Swapping residues in a nanobody against a Streptomyces anti-sigma factor antagonist

The target is a Streptomyces anti-sigma factor antagonist, or possibly one domain of it: MKSFTVTVEQQPGLTLITVAGELDLQTLPAVEDATVVVPLGGKVLHVELSGVPFMDSSGLNLLLRLRRRMRQEAGHLVVSGLQEQPAGLLRLTGTYELLTAADSVGVTSPVGRRSPSRV

The starting nanobody binder, numbered sequentially along its chain, is: QVQLVESGGGLVQPGGSLRLSCVASGFTLSDYAVNWFRQAPGKEREFVAGVSSSGSLIYYADSVKGRFTVSRDDAKNTVYLQMNSLKPEDTGVYYCKRFDRVTFDTLWGQGTQVTVSS

Co-folded model of the target and the binder:
Amino acid sequence: MKSFTVTVEQQPGLTLITVAGELDLQTLPAVEDATVVVPLGGKVLHVELSGVPFMDSSGLNLLLRLRRRMRQEAGHLVVSGLQEQPAGLLRLTGTYELLTAADSVGVTSPVGRRSPSRV
Amino acid sequence: QVQLVESGGGLVQPGGSLRLSCVASGFTLSDYAVNWFRQAPGKEREFVAGVSSSGSLIYYADSVKGRFTVSRDDAKNTVYLQMNSLKPEDTGVYYCKRFDRVTFDTLWGQGTQVTVSS
């Protein structure tokens, strides 16, 4: 039996969802529930994955659906803390830049990377 | 056909209590998270409380924490908002909203008026 946790924090203009454990079909519903228990429209949804050592295609599919939803609702998705295996899945499927790039104008660094000190 | 209907609003004095109901028809509410919102005259709707489909994840706006309790009775296809220690700033129209956790589709109720006044 493996633990899986999801927490939700609301801040002005930001909802932070922190996930820990393996993200797959069995655990996906807990994350989906967290994305709907609070309003997300017009805000940043930050999904923090530093506690996620493994993610399968269902987890990737969720991230893509959330990105689409946030764009439709005039917000955007931020994904952080990708470990080696989840990052590898994103690269293998060609979705890494889509999910990790700064959404919209004004967030691009000179070398195509976000500055850690920008904010 | 598919709808949410709020009830239980009314006029109450400061410090009083009300219990709102959100009844679903045309679908099974247990598959969905439900949020409560409220709207005061001249203001935008604001989030009040949310409960996940399983009932295991519950969140309250800071302004109502400790005073309001959301719960669900899936056998009655109903979500409740118990409002205690009511204040004049709680006055407004209260709406429930269904979220589909897979499609992200939403459905709003028509609202129920809550007035807290001495």
């Amino acid at each position: 039996m493996k633990s899986f946790t999801v927490t939700v924090e609301q801040q002005p203009g930001l909802t932070l969802i922190t996930v820990a454990g393996e993200l797959d079909l069995q655990t996906l519903p807990a994350v989906e529930d967290a994305t709907v228990v609070v309003p997300l429209g017009g805000k940043v949804l930050h999904v923090e994955l530093s506690g996620v050592p493994f993610m399968d295609s269902s987890g990737l599919n969720l991230l893509l659906r959330l990105r689409r939803r946030m764009r439709q609702e005039a917000g955007h998705l931020v994904v952080s803390g990708l470990q080696e295996q989840p990052a590898g899945l994103l690269r293998l499927t060609g979705t890494y830049e889509l999910l990790t790039a700064a959404d919209s104008v004004g967030v691009t660094s000179p070398v195509g990377r976000r500055s850690p000190s920008r904010v | 056909q598919v709808q949410l209907v709020e009830s239980g609003g009314g006029l109450v004095q400061p410090g009083g209590s009300l219990r709102l109901s959100c009844v679903a028809s045309g679908f099974t509410l247990s598959d969905y998270a439900v949020n409560w919102f409220r709207q005061a005259p001249g203001k935008e709707r604001e989030f009040v409380a949310g409960v996940s489909s399983s009932g295991s994840l519950i969140y309250y706006a800071d302004s109502v924490k400790g005073r309001f309790t959301v719960s669900r009775d899936d056998a009655k296809n109903t979500v409740y908002l118990q409002m205690n220690s009511l204040k004049p700033e709680d006055t407004g129209v209260y709406y429930c909203k269904r979220f589909d956790r897979v499609t992200f589709d939403t459905l709003w109720g028509q609202g129920t008026q809550v007035t807290v006044s001495s």

All structures and binding outcomes here are computed predictions, and none has been tested by experiment.

Mutant 1. Ser53Tyr + Tyr59Asp changes the binder's CDR2, where Ser53 hydrogen-bonds to target Asp33 and Tyr59 rests against target Val38. Predicted affinity is far lower than for the starting design, which remains the running best. The mutant cannot be placed reliably on the target. Crowding at 53 or a charge beside the greasy valine could be responsible.

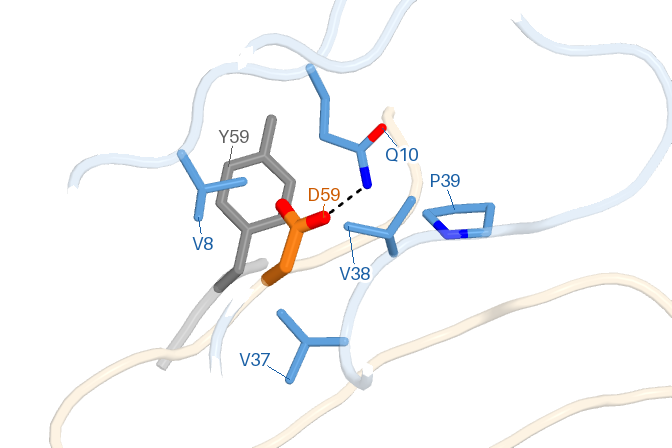
Tyr59Asp near target Val8, Gln10, Val37, Val38 and Pro39, with the old side chain gray, the new one orange and the target blue. Throughout, dashed lines are the polar contacts of just the one model drawn; the text follows the consensus of the predictions, so the two can differ.

Mutant 2. Ala33Tyr + Phe104Asn replaces a CDR1 alanine touching target Val36 and a CDR3 ring lying against target Arg65 and Arg69. The pair is predicted to diminish binding sharply, and no dependable bound structure emerges. Tyrosine may be too large for the alanine's space, but the two effects cannot be separated.

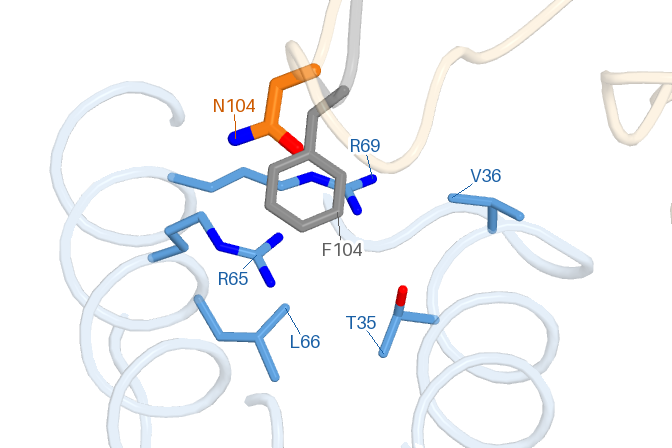
Phe104Asn laid onto the earlier design's pose, near target Val36, Arg65, Leu66 and Arg69.

Mutant 3. Asn35Leu alters a CDR1 residue that hydrogen-bonds to the backbone of target Val36 and Val37. The result is a poorer predicted binder with an uncertain position. Leucine is close to asparagine in size but has no amide, so it probably leaves those backbone groups without a partner.

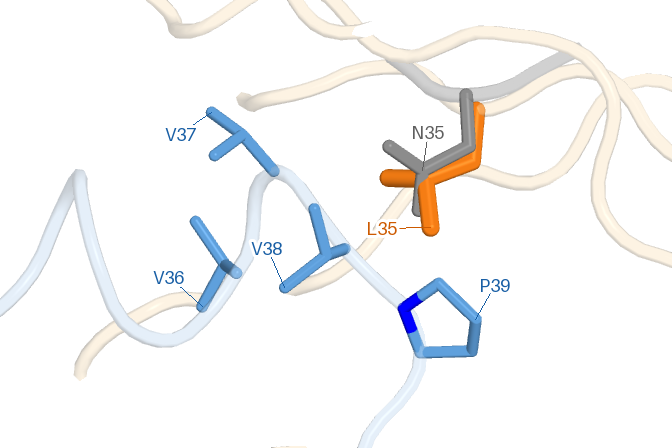
Asn35Leu beside target Val36, Val37, Val38 and Pro39.

Mutant 4. Asn35Val puts a shorter, branched side chain in place of the same hydrogen-bonding asparagine. Predicted affinity is lower, and the placement is again unresolved. Two differently sized hydrocarbons fare alike, which suggests that polarity matters here.

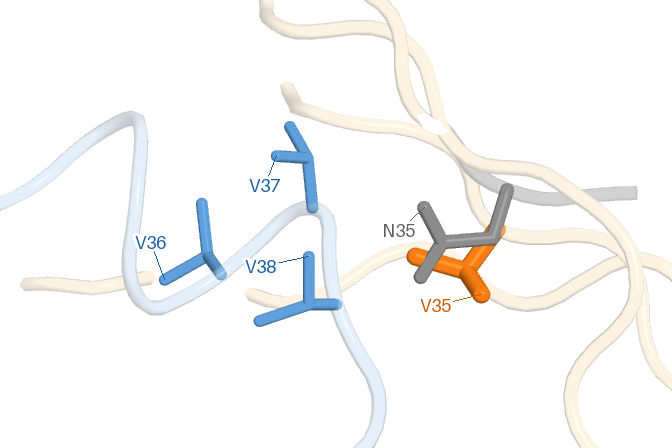
Asn35Val beside target Val36, Val37 and Val38.

Mutant 5. Gly50Ile adds a side chain in CDR2, where the glycine only grazes target Val37. This is expected to be a much weaker binder, and it settles into no convincing complex. Glycine's light contact may conceal a tight space that isoleucine overfills.

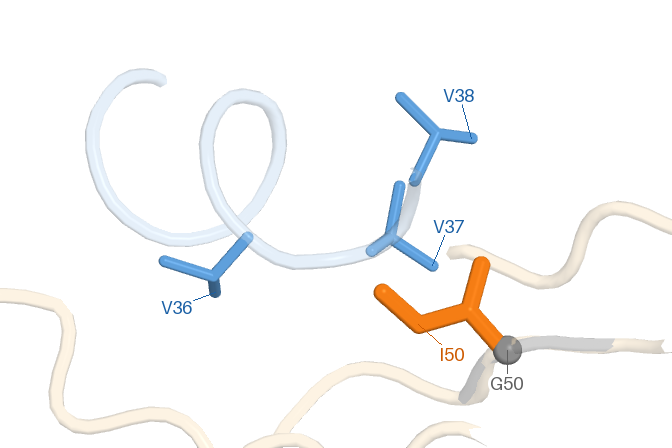
Gly50Ile laid onto the earlier design's pose, near target Val36, Val37 and Val38.

Mutant 6. Ala33Leu + Phe104Tyr enlarges the alanine against target Val36 and adds a hydroxyl to the ring against target Arg65 and Arg69. The modelled interaction gets much weaker, with no trustworthy arrangement to inspect. Both mutants that enlarge Ala33 fare badly, consistent with limited room, but both also change position 104.

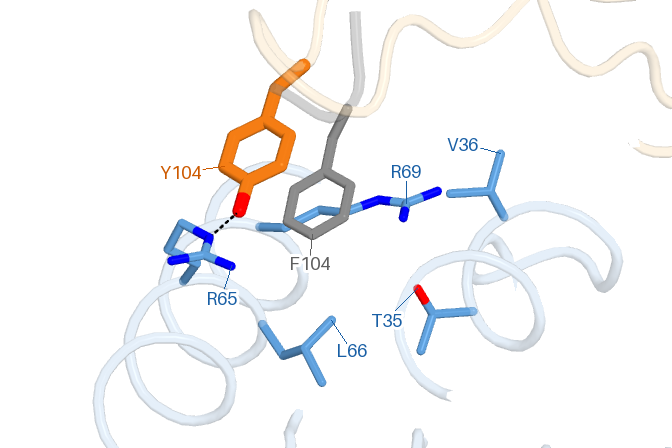
Phe104Tyr near target Thr35, Val36, Arg65, Leu66 and Arg69.

Mutant 7. Ser56Thr + Val102Ile modifies a CDR2 serine with no lasting target contact and a CDR3 valine that brushes target Arg65. Predicted affinity is about the same, and neither swap is kept. Thr56 still has no steady partner, while Ile102 just reaches target Glu32 and Arg65. These peripheral positions seem to tolerate a little extra bulk.

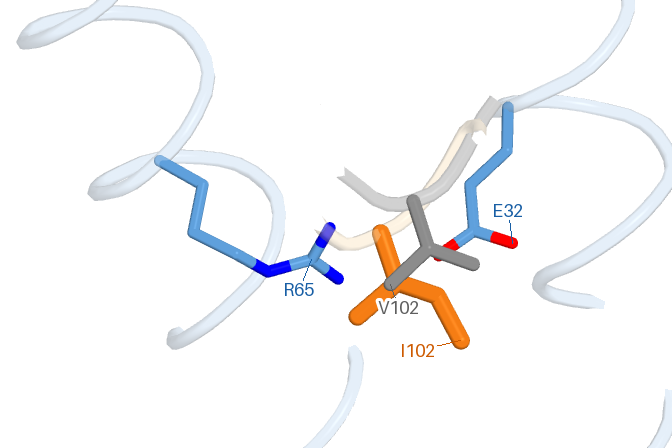
Val102Ile near target Glu32 and Arg65.

Mutant 8. Gly50Ala adds only a methyl group to the glycine skimming target Val37. It is a far poorer predicted binder, and its location on the target is unclear. Either even a methyl crowds this spot, or the nanobody needs glycine's backbone flexibility.

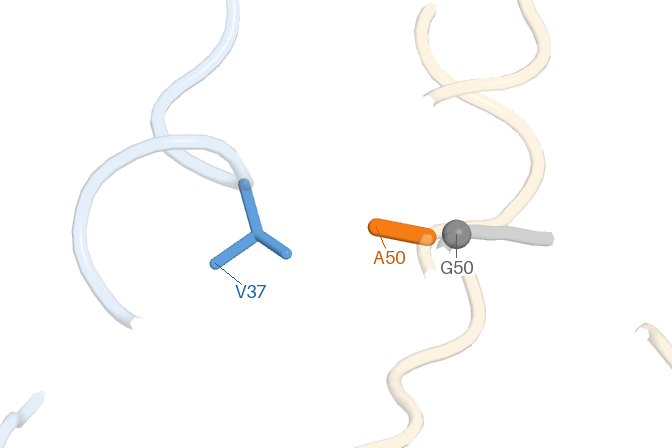
Gly50Ala beside target Val37.

Mutant 9. Phe104Glu substitutes an acid for the ring lying against target Arg65 and Arg69. The modelled interaction is essentially unchanged, so the starting design stays the running best. Glu104 makes only glancing contact with target Arg65 and Gln72, without a salt bridge. General attraction to the arginine-rich helix may offset the lost packing.

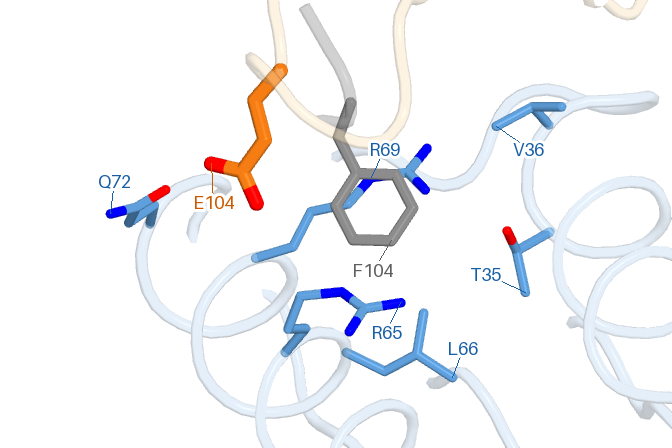
Phe104Glu near target Val36, Arg65, Arg69 and Gln72.

Mutant 10. Leu57Met changes a CDR2 residue resting on target Ala34 and Val37. The swap is predicted to boost binding and becomes the running best. Met57 keeps those contacts and also reaches Val8 on a target strand, probably because it is longer and more flexible. Binder Tyr59 gains a hydrogen bond to the backbone of target Gln10, while binder Ser53 loses its bond to target Asp33.

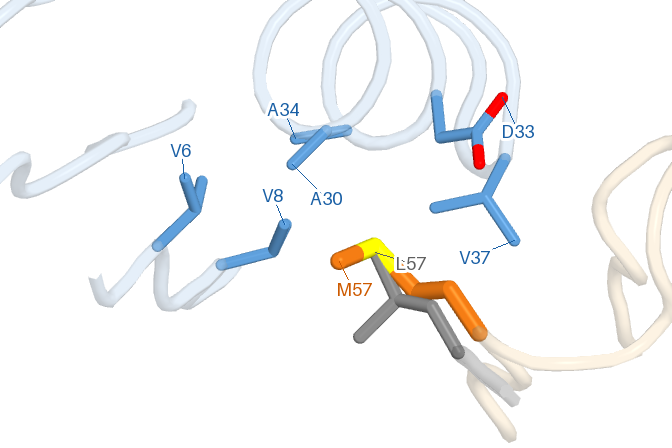
Leu57Met among target Val6, Val8, Ala30, Asp33, Ala34 and Val37.

Mutant 11. Phe104Tyr comes alone, on the Met57 design, where Phe104 lies against target Arg68, Arg69 and Gln72. Predicted affinity is much lower. Tyr104 sits against target Arg65 and Arg69, and binder Tyr59 loses touch with target Val8. The hydroxyl may shift the whole nanobody, though the contacts do not fully explain so large a drop. It also means that Ala33Leu need not account for mutant 6.

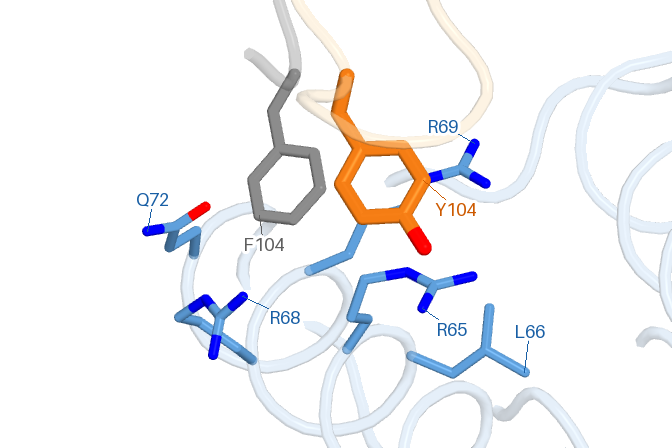
Phe104Tyr near target Arg65, Leu66, Arg68, Arg69 and Gln72.

Mutant 12. Ile58Val + Phe99Ile trims a CDR2 residue with no steady target contact and replaces a CDR3 ring touching target Val36 and Arg69. This is expected to be a stronger binder, and both swaps join Met57 in the running best. Val58 grazes target Val37, and Ile99 keeps only Val36. Binder Arg101 and Phe104 now also meet that valine, and the backbone of binder Val102 hydrogen-bonds to target Arg65. Removing the ring may let CDR3 settle closer, but neither swap is tested alone.

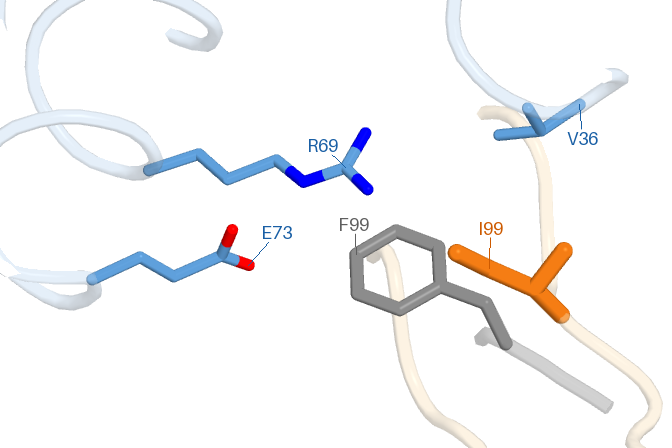
Phe99Ile near target Val36, Arg69 and Glu73.

Mutant 13. Gly50Gln tries a long, polar side chain at the glycine just touching target Val37. It is predicted to diminish binding greatly, and no reliable complex forms in the model. With small, bulky and polar replacements all faring badly, the likely problem is having a side chain at all.

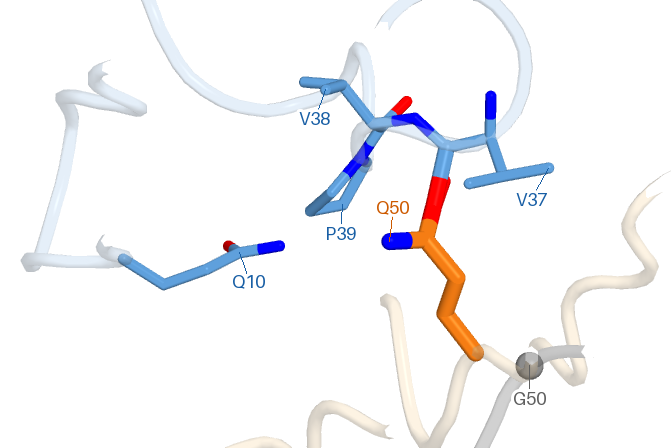
Gly50Gln near target Gln10, Val37, Val38 and Pro39.

Mutant 14. Ile99Leu moves the branch point of the side chain resting on target Val36. The modelled interaction gets weaker, so Ile99 stays. Leu99 still touches Val36, and the binder regains the Ser53 bond to target Asp33 and the Met57 contact with target Val8. However, its framework Phe37 comes away from target Pro39. The altered shape may tilt the nanobody, gaining at one edge and losing more at the other.

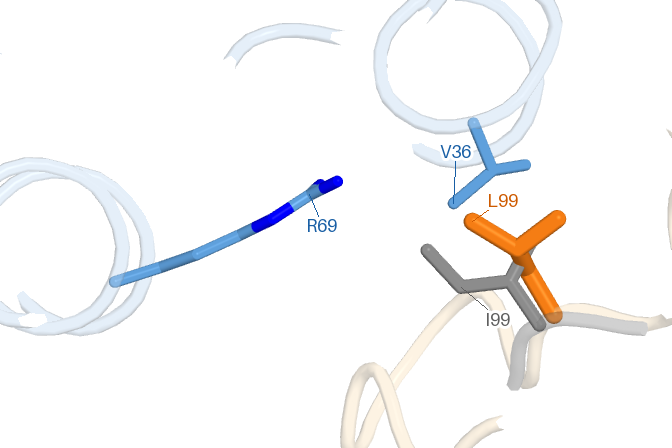
Ile99Leu near target Val36 and Arg69.

Mutant 15. Asn35Val + Arg101Asn removes an amide bonded to the backbone of target Val36, along with a CDR3 arginine that lies against target Glu32 and Val36 and forms a salt bridge with Glu32. The mutant is a much poorer predicted binder. Val35 only brushes target Val36 and Val37, while Asn101 touches Glu32 and hydrogen-bonds to target Asp33. Binder Tyr59 also loses its bond to target Gln10. The new hydrogen bond apparently cannot replace the lost polar links.

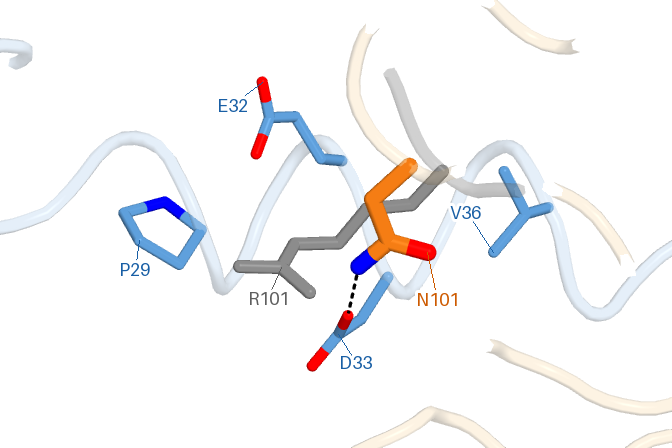
Arg101Asn near target Pro29, Glu32, Asp33 and Val36.

Mutant 16. Arg101Leu replaces only the arginine that pairs with target Glu32 and leans on Val36. Predicted affinity is far lower. Leu101 still touches both residues but cannot form the salt bridge, which points to the charge as the important feature. Binder Ser53 and Met57 recover their contacts with target Asp33 and Val8, while binder Tyr59 leaves target Val37.

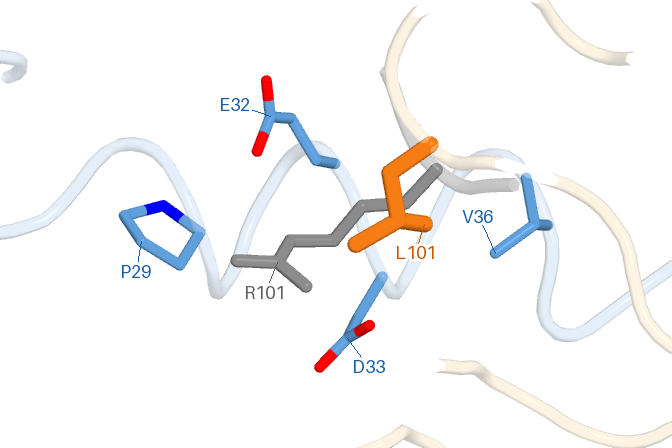
Arg101Leu near target Pro29, Glu32, Asp33 and Val36.

The best design overall is mutant 12, carrying Leu57Met + Ile58Val + Phe99Ile. It is a far better predicted binder than the start, although its modelled interface is only moderately certain.

Its sequence is: QVQLVESGGGLVQPGGSLRLSCVASGFTLSDYAVNWFRQAPGKEREFVAGVSSSGSMVYYADSVKGRFTVSRDDAKNTVYLQMNSLKPEDTGVYYCKRIDRVTFDTLWGQGTQVTVSS

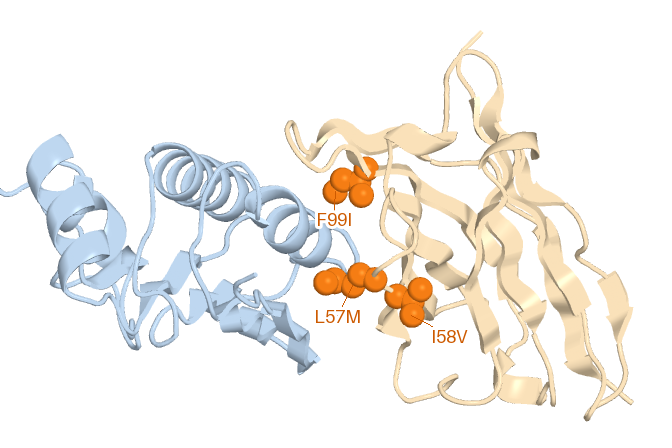
The whole final complex, with the target pale blue, the binder pale orange and the side chains that differ from the start as orange spheres.

The predictions favor a binder that covers the target's hydrophobic stretch from Ala34 to Pro39 with well-fitted nonpolar side chains. Binder Ala33, Ile99 and Phe104 gather around target Val36, with isoleucine preferred over leucine at 99. Flexible Met57 covers target Ala34 and Val37, while the aromatic Phe37, Phe47 and Tyr59 together cover target Val38 and Pro39.

Polar anchors appear to hold this packing in place. The models favor an amide at binder position 35 for the backbone of target Val36, and a positive arginine at 101 for target Glu32. Binder Tyr59 adds a hydrogen bond to the backbone of target Gln10, and the backbone of binder Val102 adds one to target Arg65.

On the binder, the predictions argue against any side chain at Gly50, hydrocarbons at 35, neutral residues at 101 and tyrosine at 104, although glutamate at 104 is tolerated in the starting design. Enlarging Ala33 or replacing Ser53 and Tyr59 also looks risky, but that evidence comes only from paired swaps.